A nanobody against a DUF951 domain-containing protein

The target is a small DUF951 domain-containing protein from Bacillota, possibly a single domain of it. The binder is a 121-residue nanobody.

Target sequence: MYELNQIVRLKKPHPCGGKDWEIVRVGEDIKLRCLTCGRFVNLTRDELKKQARPAGNAEEKKANEESGKKV

Starting nanobody: QVQLQESGGGLVQAGGSLRLSCAASGRTVSDLDIGWFRQAPGTEREFVAAILGGDGSTYYADSVKGRFTISIDKAKNTVYLQMNSLKPEDTAVYYCAAGDALPTIGYEVYWGQGTQVTVSS

The predicted pose of the binder on its target:
Amino acid sequence: MYELNQIVRLKKPHPCGGKDWEIVRVGEDIKLRCLTCGRFVNLTRDELKKQARPAGNAEEKKANEESGKKV
Amino acid sequence: QVQLQESGGGLVQAGGSLRLSCAASGRTVSDLDIGWFRQAPGTEREFVAAILGGDGSTYYADSVKGRFTISIDKAKNTVYLQMNSLKPEDTAVYYCAAGDALPTIGYEVYWGQGTQVTVSS
């Protein structure tokens, strides 16, 4: 159920302080890019399922992150 | 795989300064992304500052910009957080965190045990 360009929030914070990741490749594993610092990680689907926060506030999260992401 | 040891916390008056250290072992700090987080009682752990392996890019929470500076001493394998113009609101346990700077399978973050910073008014 993971799609290209989907934004997910992970339970573990990245050391850069970023909390939102964009799915940039969907295959056997899922490749993600931190929206704060641009680091890439590859997670198994099981690992992503464990790390992803519940989707209950996706609309609010997306709006908040858009206002916080202006360059 | 990575062990982190924080030091440099203590009690300081508002307006004062402290320097925190995060000494790493097991890995070279220039191969890691190193961040500082803090947690006050009854609050969630919050991001403070980070320095990335490779290009040395830095990131700061808005609440500390202009007051805190993160830096690296490669010879000592240590990351520093220079905290100036301290406020009572900066009172917290400060943790350093490390992640692998290279693309990997998996997602591991290593944490130190924390160092207390108390800023009195």

The site spans the target's Lys12 to Gly17 loop, the loop residues Thr36 and Cys37, and a strand from Arg39 to Leu43. Numbering is sequential along each chain, without an antibody scheme. All structures and outcomes here are computed, not measured. Each variant carries one nanobody mutation and is compared with the baseline, the best design so far.

1. Aspartate 33 in CDR1 forms a salt bridge with the target's Arg39, hydrogen-bonds to His14 and rests against Pro15. Does aspartate 33 to leucine weaken or strengthen the predicted grip? It weakens it greatly, and no reliable binding pose emerges. Leucine offers neither a charge nor a hydrogen-bonding group, which probably leaves these polar partners unsatisfied.

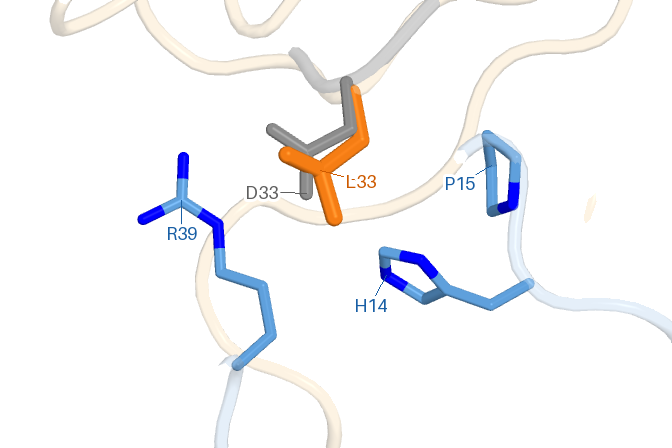
Aspartate 33 to leucine, overlaid on the baseline pose by target His14, Pro15 and Arg39, with the old side chain gray, the new one orange and target residues blue. In every panel, a dashed line is a polar contact in that particular model; a bond that most other predictions lack is treated as absent in the text.

2. Isoleucine 105 in CDR3 lies against the target's Asn42. Does isoleucine 105 to tyrosine improve predicted binding? No, it is roughly neutral, and isoleucine stays. Tyrosine touches the same residue, suggesting room for a ring but little to gain from one.

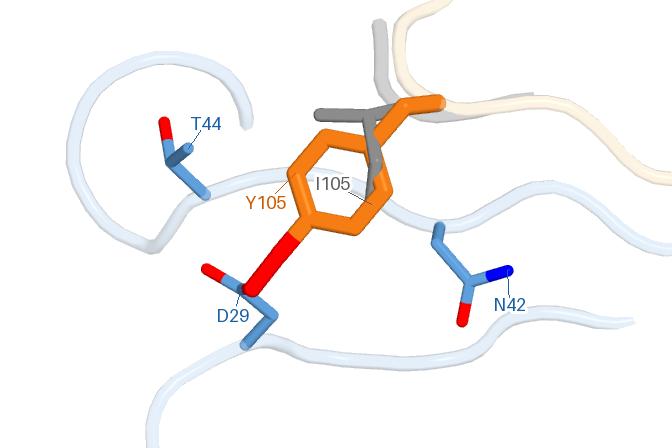
Isoleucine 105 to tyrosine, near target Asp29, Asn42 and Thr44.

3. Would you expect aspartate 33 to serine, at the CDR1 position that meets the target's His14, Pro15 and Arg39, to help the binder engage? No, it should hinder engagement severely, and the model cannot place the binder with confidence. Serine is polar but short and uncharged. Together with the leucine result, this suggests that the carboxylate itself matters.

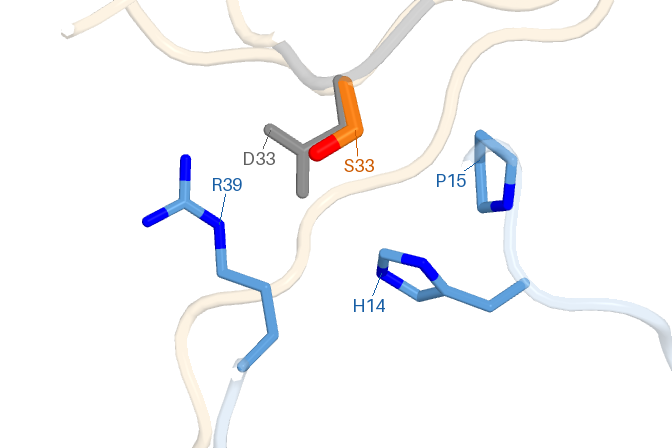
Aspartate 33 to serine, overlaid on the baseline pose by target His14, Pro15 and Arg39.

4. Leucine 52 in CDR2 sits against the target's Cys37. With leucine 52 to lysine, would you call the predicted binding stronger or weaker? Weaker, with no dependable pose. Lysine probably spoils a nonpolar contact, and its positive charge may sit poorly near the target's Arg39.

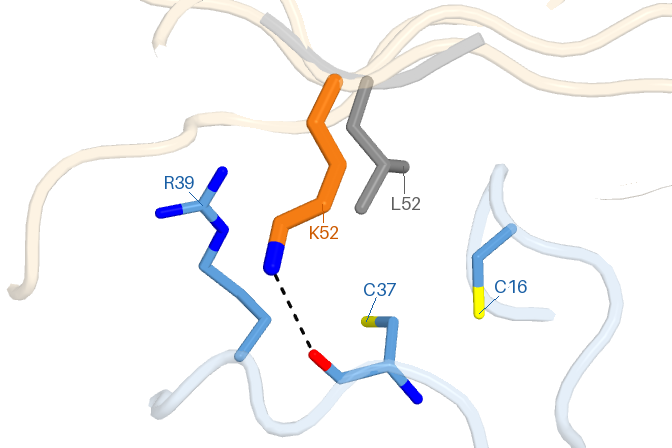
Leucine 52 to lysine, near target Cys16, Cys37 and Arg39.

5. Alanine 97, at the base of CDR3, only grazes the target's Pro15. After alanine 97 to aspartate, how well is the binder predicted to bind? Far less well, and its placement becomes uncertain. So faint a contact hardly explains the loss, but a charge in a sheltered spot could disturb the interface or the nanobody's fold.

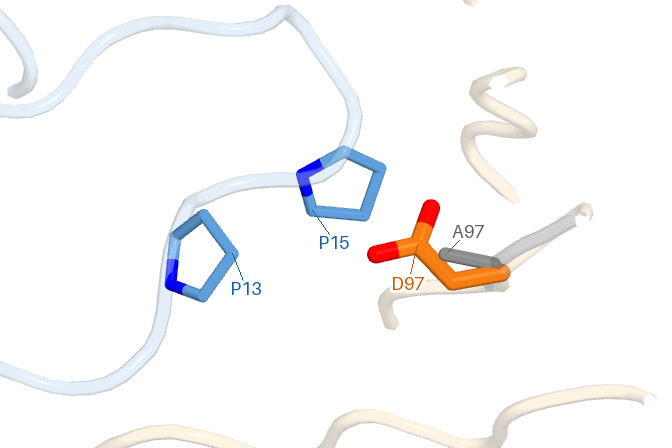
Alanine 97 to aspartate, overlaid on the baseline pose by target Pro13 and Pro15.

6. Glutamate 108 in CDR3 forms a salt bridge with the target's Lys12. True or false: glutamate 108 to proline would cost some predicted binding. False; binding is retained, though without a gain glutamate stays. Proline merely brushes Lys12. Elsewhere, the binder's Pro103 gains contact with the target's Phe40, while its Asp33 loses the hydrogen bond to His14. The Lys12 salt bridge seems dispensable, or these shifts offset its loss.

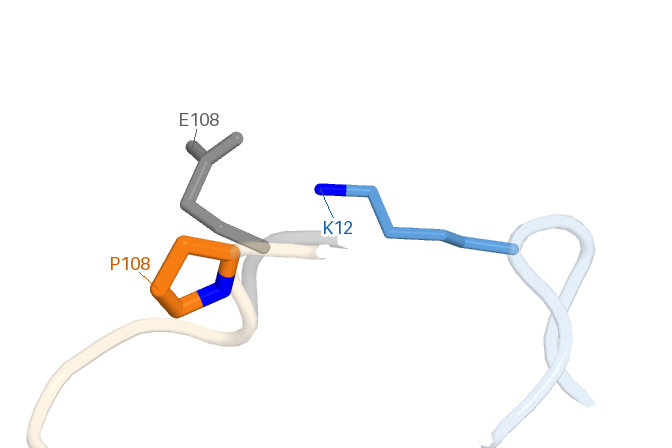
Glutamate 108 to proline, beside target Lys12.

7. Tyrosine 107 in CDR3 nestles against the target's Lys12, His14 and Val41. Its hydroxyl hydrogen-bonds to the backbone of Pro13 and His14, and its own backbone bonds to Lys12. Does tyrosine 107 to glutamate weaken or strengthen the modelled grip? It weakens it sharply, leaving no trustworthy pose. Even with a lysine nearby, a carboxylate appears unable to replace the ring in this partly nonpolar pocket.

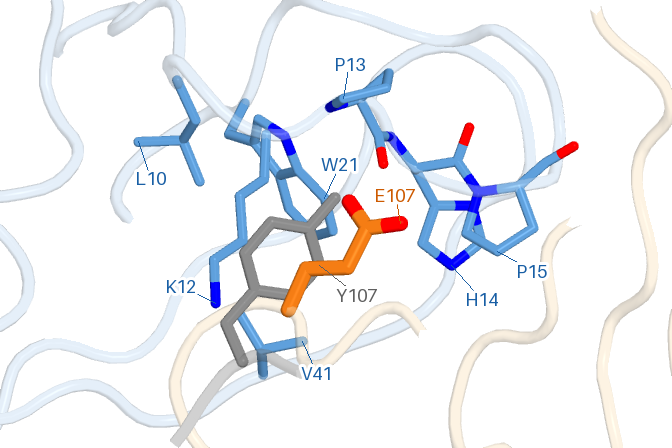
Tyrosine 107 to glutamate, overlaid on the baseline pose among target Leu10, Lys12, His14, Trp21 and Val41.

8. Serine 57 in CDR2 has no consistent contact with the target. Does serine 57 to arginine improve predicted binding? Yes, and this variant becomes the baseline. Arginine hydrogen-bonds to the backbone of the target's Cys37, which its length probably lets it reach. That bond seems to outweigh the nearby like charge of the target's Arg39.

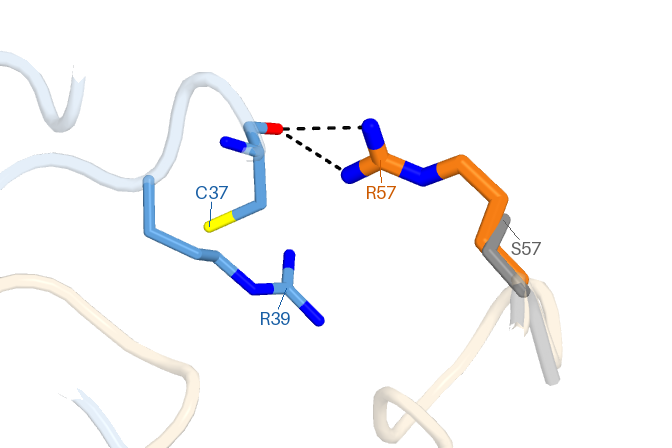
Serine 57 to arginine, near target Cys37 and Arg39.

9. In this baseline, tyrosine 107 touches the target's Lys12, His14, Val41 and Leu43, with its hydroxyl still bonded to the backbone of Pro13 and His14. Would you expect tyrosine 107 to phenylalanine to help engagement? Yes, it should help, and the mutation is carried forward. The hydroxyl's bonds and the Leu43 contact go, but the ring now also meets the target's Leu10 and Trp21, and the backbone bond to Lys12 survives. A purely nonpolar ring probably settles better into this pocket.

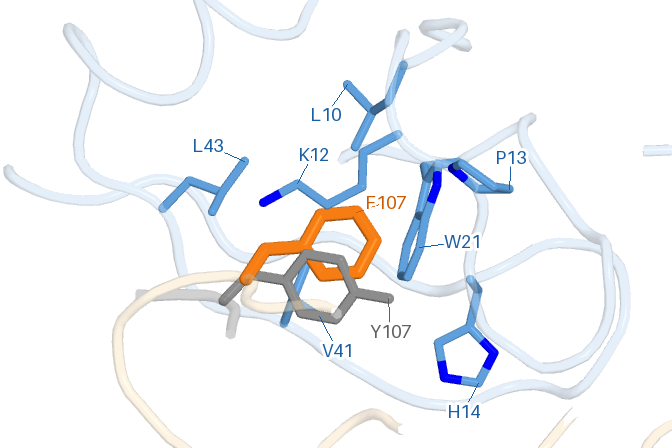
Tyrosine 107 to phenylalanine, among target Leu10, Lys12, His14, Trp21, Val41 and Leu43.

10. Glycine 99 in CDR3 makes only glancing contact with the target's Pro15. With glycine 99 to histidine, would you call the predicted binding stronger or weaker? Much stronger, and histidine joins the baseline. Its ring lies against the target's His14 and Pro15, probably filling a gap that glycine leaves open.

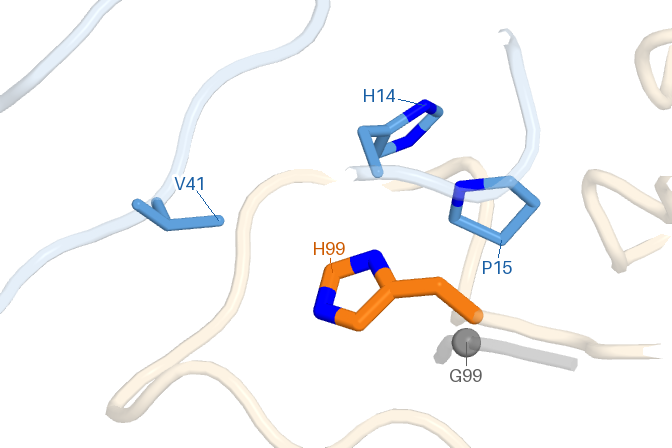
Glycine 99 to histidine, near target His14, Pro15 and Val41.

11. Isoleucine 34 in CDR1 scarcely reaches the target's Pro15. After isoleucine 34 to valine, how well is the binder predicted to bind? About as well as before, so isoleucine stays. Valine makes the same faint contact and, being similarly branched and nonpolar, probably does the same structural job.

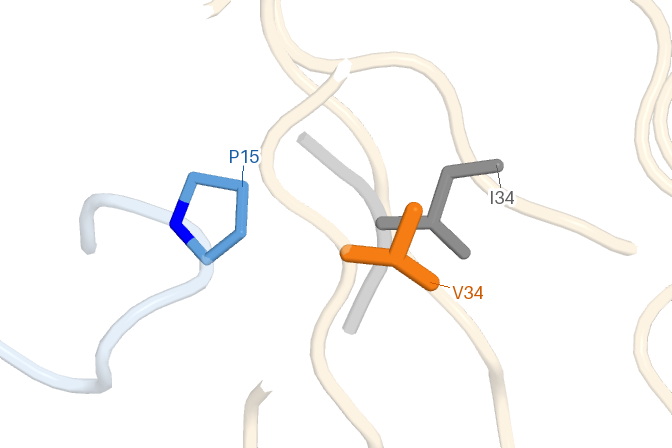
Isoleucine 34 to valine, near target Pro15.

12. Phenylalanine 107 sits among the target's Leu10, Lys12, His14, Trp21 and Val41. True or false: phenylalanine 107 to lysine would cost some predicted binding. True, a great deal is lost, and the model settles on no clear pose. With either charge faring badly here, the pocket appears to need an uncharged ring.

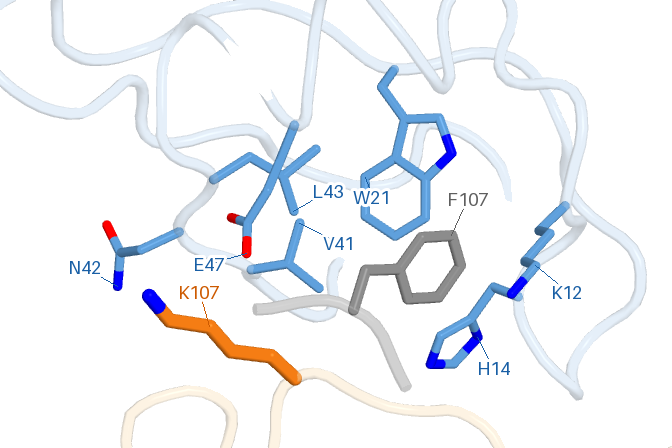
Phenylalanine 107 to lysine, near target Lys12, His14, Trp21, Val41 and Glu47.

13. Arginine 57 hydrogen-bonds to the backbone of the target's Cys37, close to Arg39. Does arginine 57 to leucine weaken or strengthen the predicted grip? It weakens it greatly. Leucine, like the original serine, finds no lasting contact. Removing the like charge apparently does not repay the loss of a long hydrogen-bond donor.

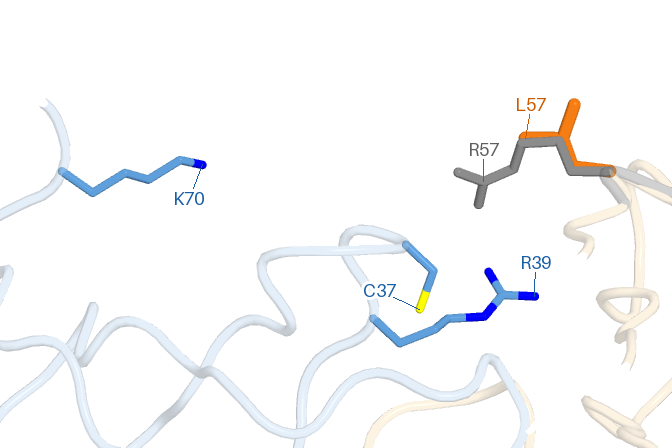
Arginine 57 to leucine, with target Cys37, Arg39 and Lys70.

14. Glycine 106 in CDR3 shares a backbone-to-backbone hydrogen bond with the target's Asn42. Does glycine 106 to tyrosine improve predicted binding? No, it makes binding worse. Tyrosine hydrogen-bonds to the target's Asp29 and touches Asn42 and Leu43, while the backbone pairing with Asn42 moves from binder residues 104 and 106 to 105 and 107. The binder's Tyr59 gains the target's Cys16, but its Leu52 and Ala101 lose their contacts with Arg39. The bulky ring probably shifts the loop, costing more than it adds.

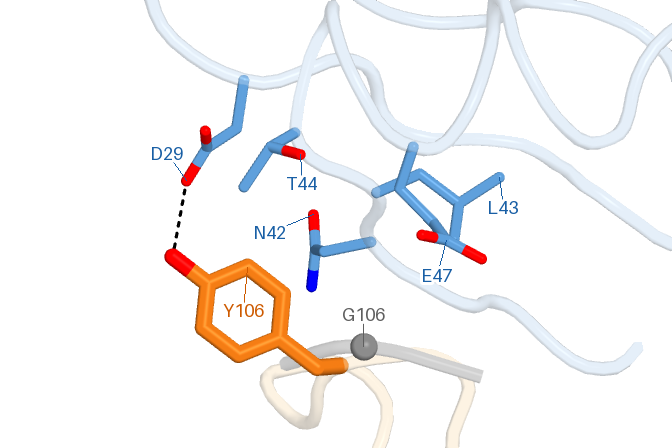
Glycine 106 to tyrosine, near target Asp29, Asn42, Leu43, Thr44 and Glu47.

15. Would you expect isoleucine 34 to glycine, at the CDR1 position that just skims the target's Pro15, to help engagement? No, it should hinder engagement badly, and no convincing pose is found. Target contacts do not explain this. Since valine is tolerated, a nonpolar side chain here may support the fold and hold the neighboring Asp33 in place.

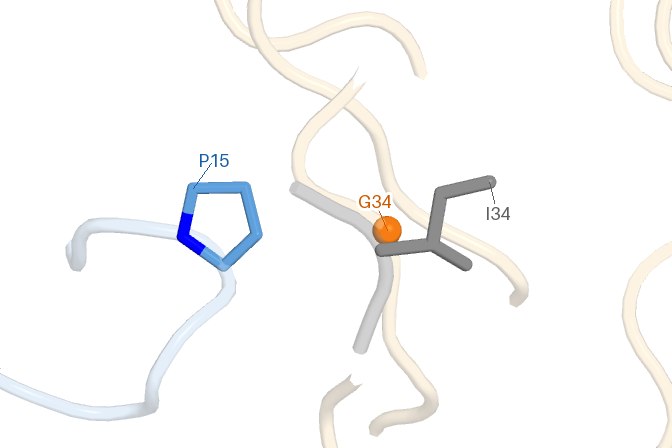
Isoleucine 34 to glycine, near target Pro15.

16. Leucine 52 now rests against both Cys37 and Arg39 of the target. With leucine 52 to glutamine, would you call the predicted binding stronger or weaker? Much weaker, with the binder's position left in doubt. Glutamine is uncharged, so lysine's earlier loss is probably about more than repulsion; this spot seems to need a nonpolar surface.

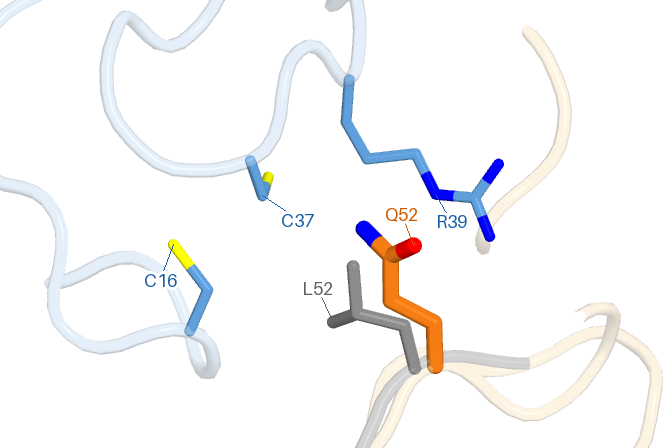
Leucine 52 to glutamine, near target Cys16, Cys37 and Arg39.

17. Threonine 104 in CDR3 hydrogen-bonds through its backbone to both the backbone and side chain of the target's Asn42. After threonine 104 to valine, how well is the binder predicted to bind? Far less well. Valine keeps the bond to the side chain but loses the backbone pairing. The binder's His99, Ala101 and Pro103 also lose contacts with the target's His14, Arg39 and Phe40, respectively. The two side chains are similar in shape, so threonine's hydroxyl may help set the loop's conformation.

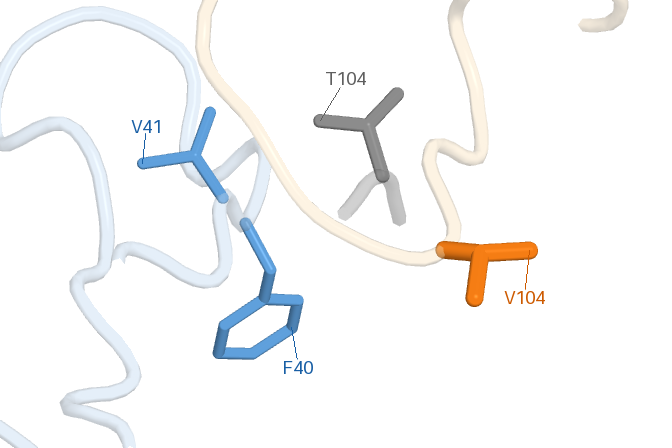
Threonine 104 to valine, near target Phe40 and Val41.

18. Histidine 99 lies against the target's His14 and Pro15. True or false: histidine 99 to tyrosine would cost some predicted binding. True, and the loss is large. Tyrosine keeps both contacts, reaches the target's Val41 and hydrogen-bonds to the backbone of Phe40, while the binder's Tyr59 gains Cys16. However, the binder's Leu52 and Ala101 lose the target's Arg39, and Pro103 loses Phe40. The larger ring probably overfills the gap and displaces its neighbors.

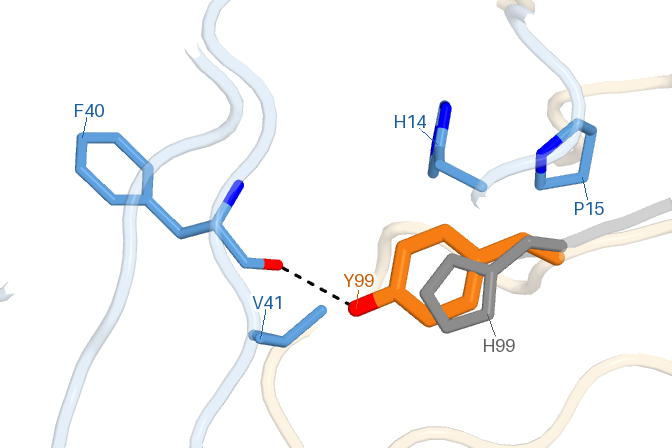
Histidine 99 to tyrosine, near target His14, Pro15, Phe40 and Val41.

The best design combines serine 57 to arginine, glycine 99 to histidine and tyrosine 107 to phenylalanine. It is predicted to bind far better than the starting nanobody, with a confidently modelled interface.

Final nanobody: QVQLQESGGGLVQAGGSLRLSCAASGRTVSDLDIGWFRQAPGTEREFVAAILGGDGRTYYADSVKGRFTISIDKAKNTVYLQMNSLKPEDTAVYYCAAHDALPTIGFEVYWGQGTQVTVSS

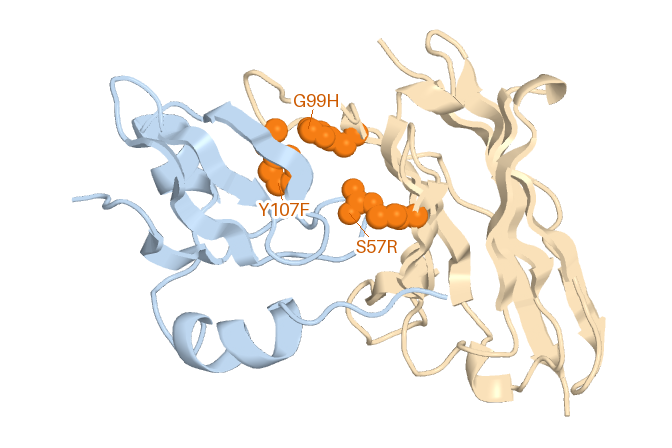
The final complex, with the target pale blue, the binder pale orange and the side chains that differ from the start as orange spheres.

For this target, the predictions favor a binder with a carboxylate at position 33 facing the target's Arg39 and His14, a nonpolar leucine at 52 against Cys37, and a long hydrogen-bond donor at 57 reaching the Cys37 backbone. In CDR3 they favor a compact histidine ring at 99 against the target's His14 and Pro15, and phenylalanine at 107 in the pocket lined by Leu10, Trp21 and Val41. The binder's Thr104 and Gly106 pair with the backbone of the target's Asn42, while framework Phe37 and Phe47, which are untested, cover the Pro13 to Gly17 stretch.

Binder positions 105 and 108 each tolerate the substitution tried, and 34 accepts isoleucine or valine. The predictions disfavor charge at 107, aspartate at 97, polar residues at 52, glycine at 34 and valine at 104. They also disfavor tyrosine at 99 or 106, where new contacts come at the expense of existing ones along the target's strand.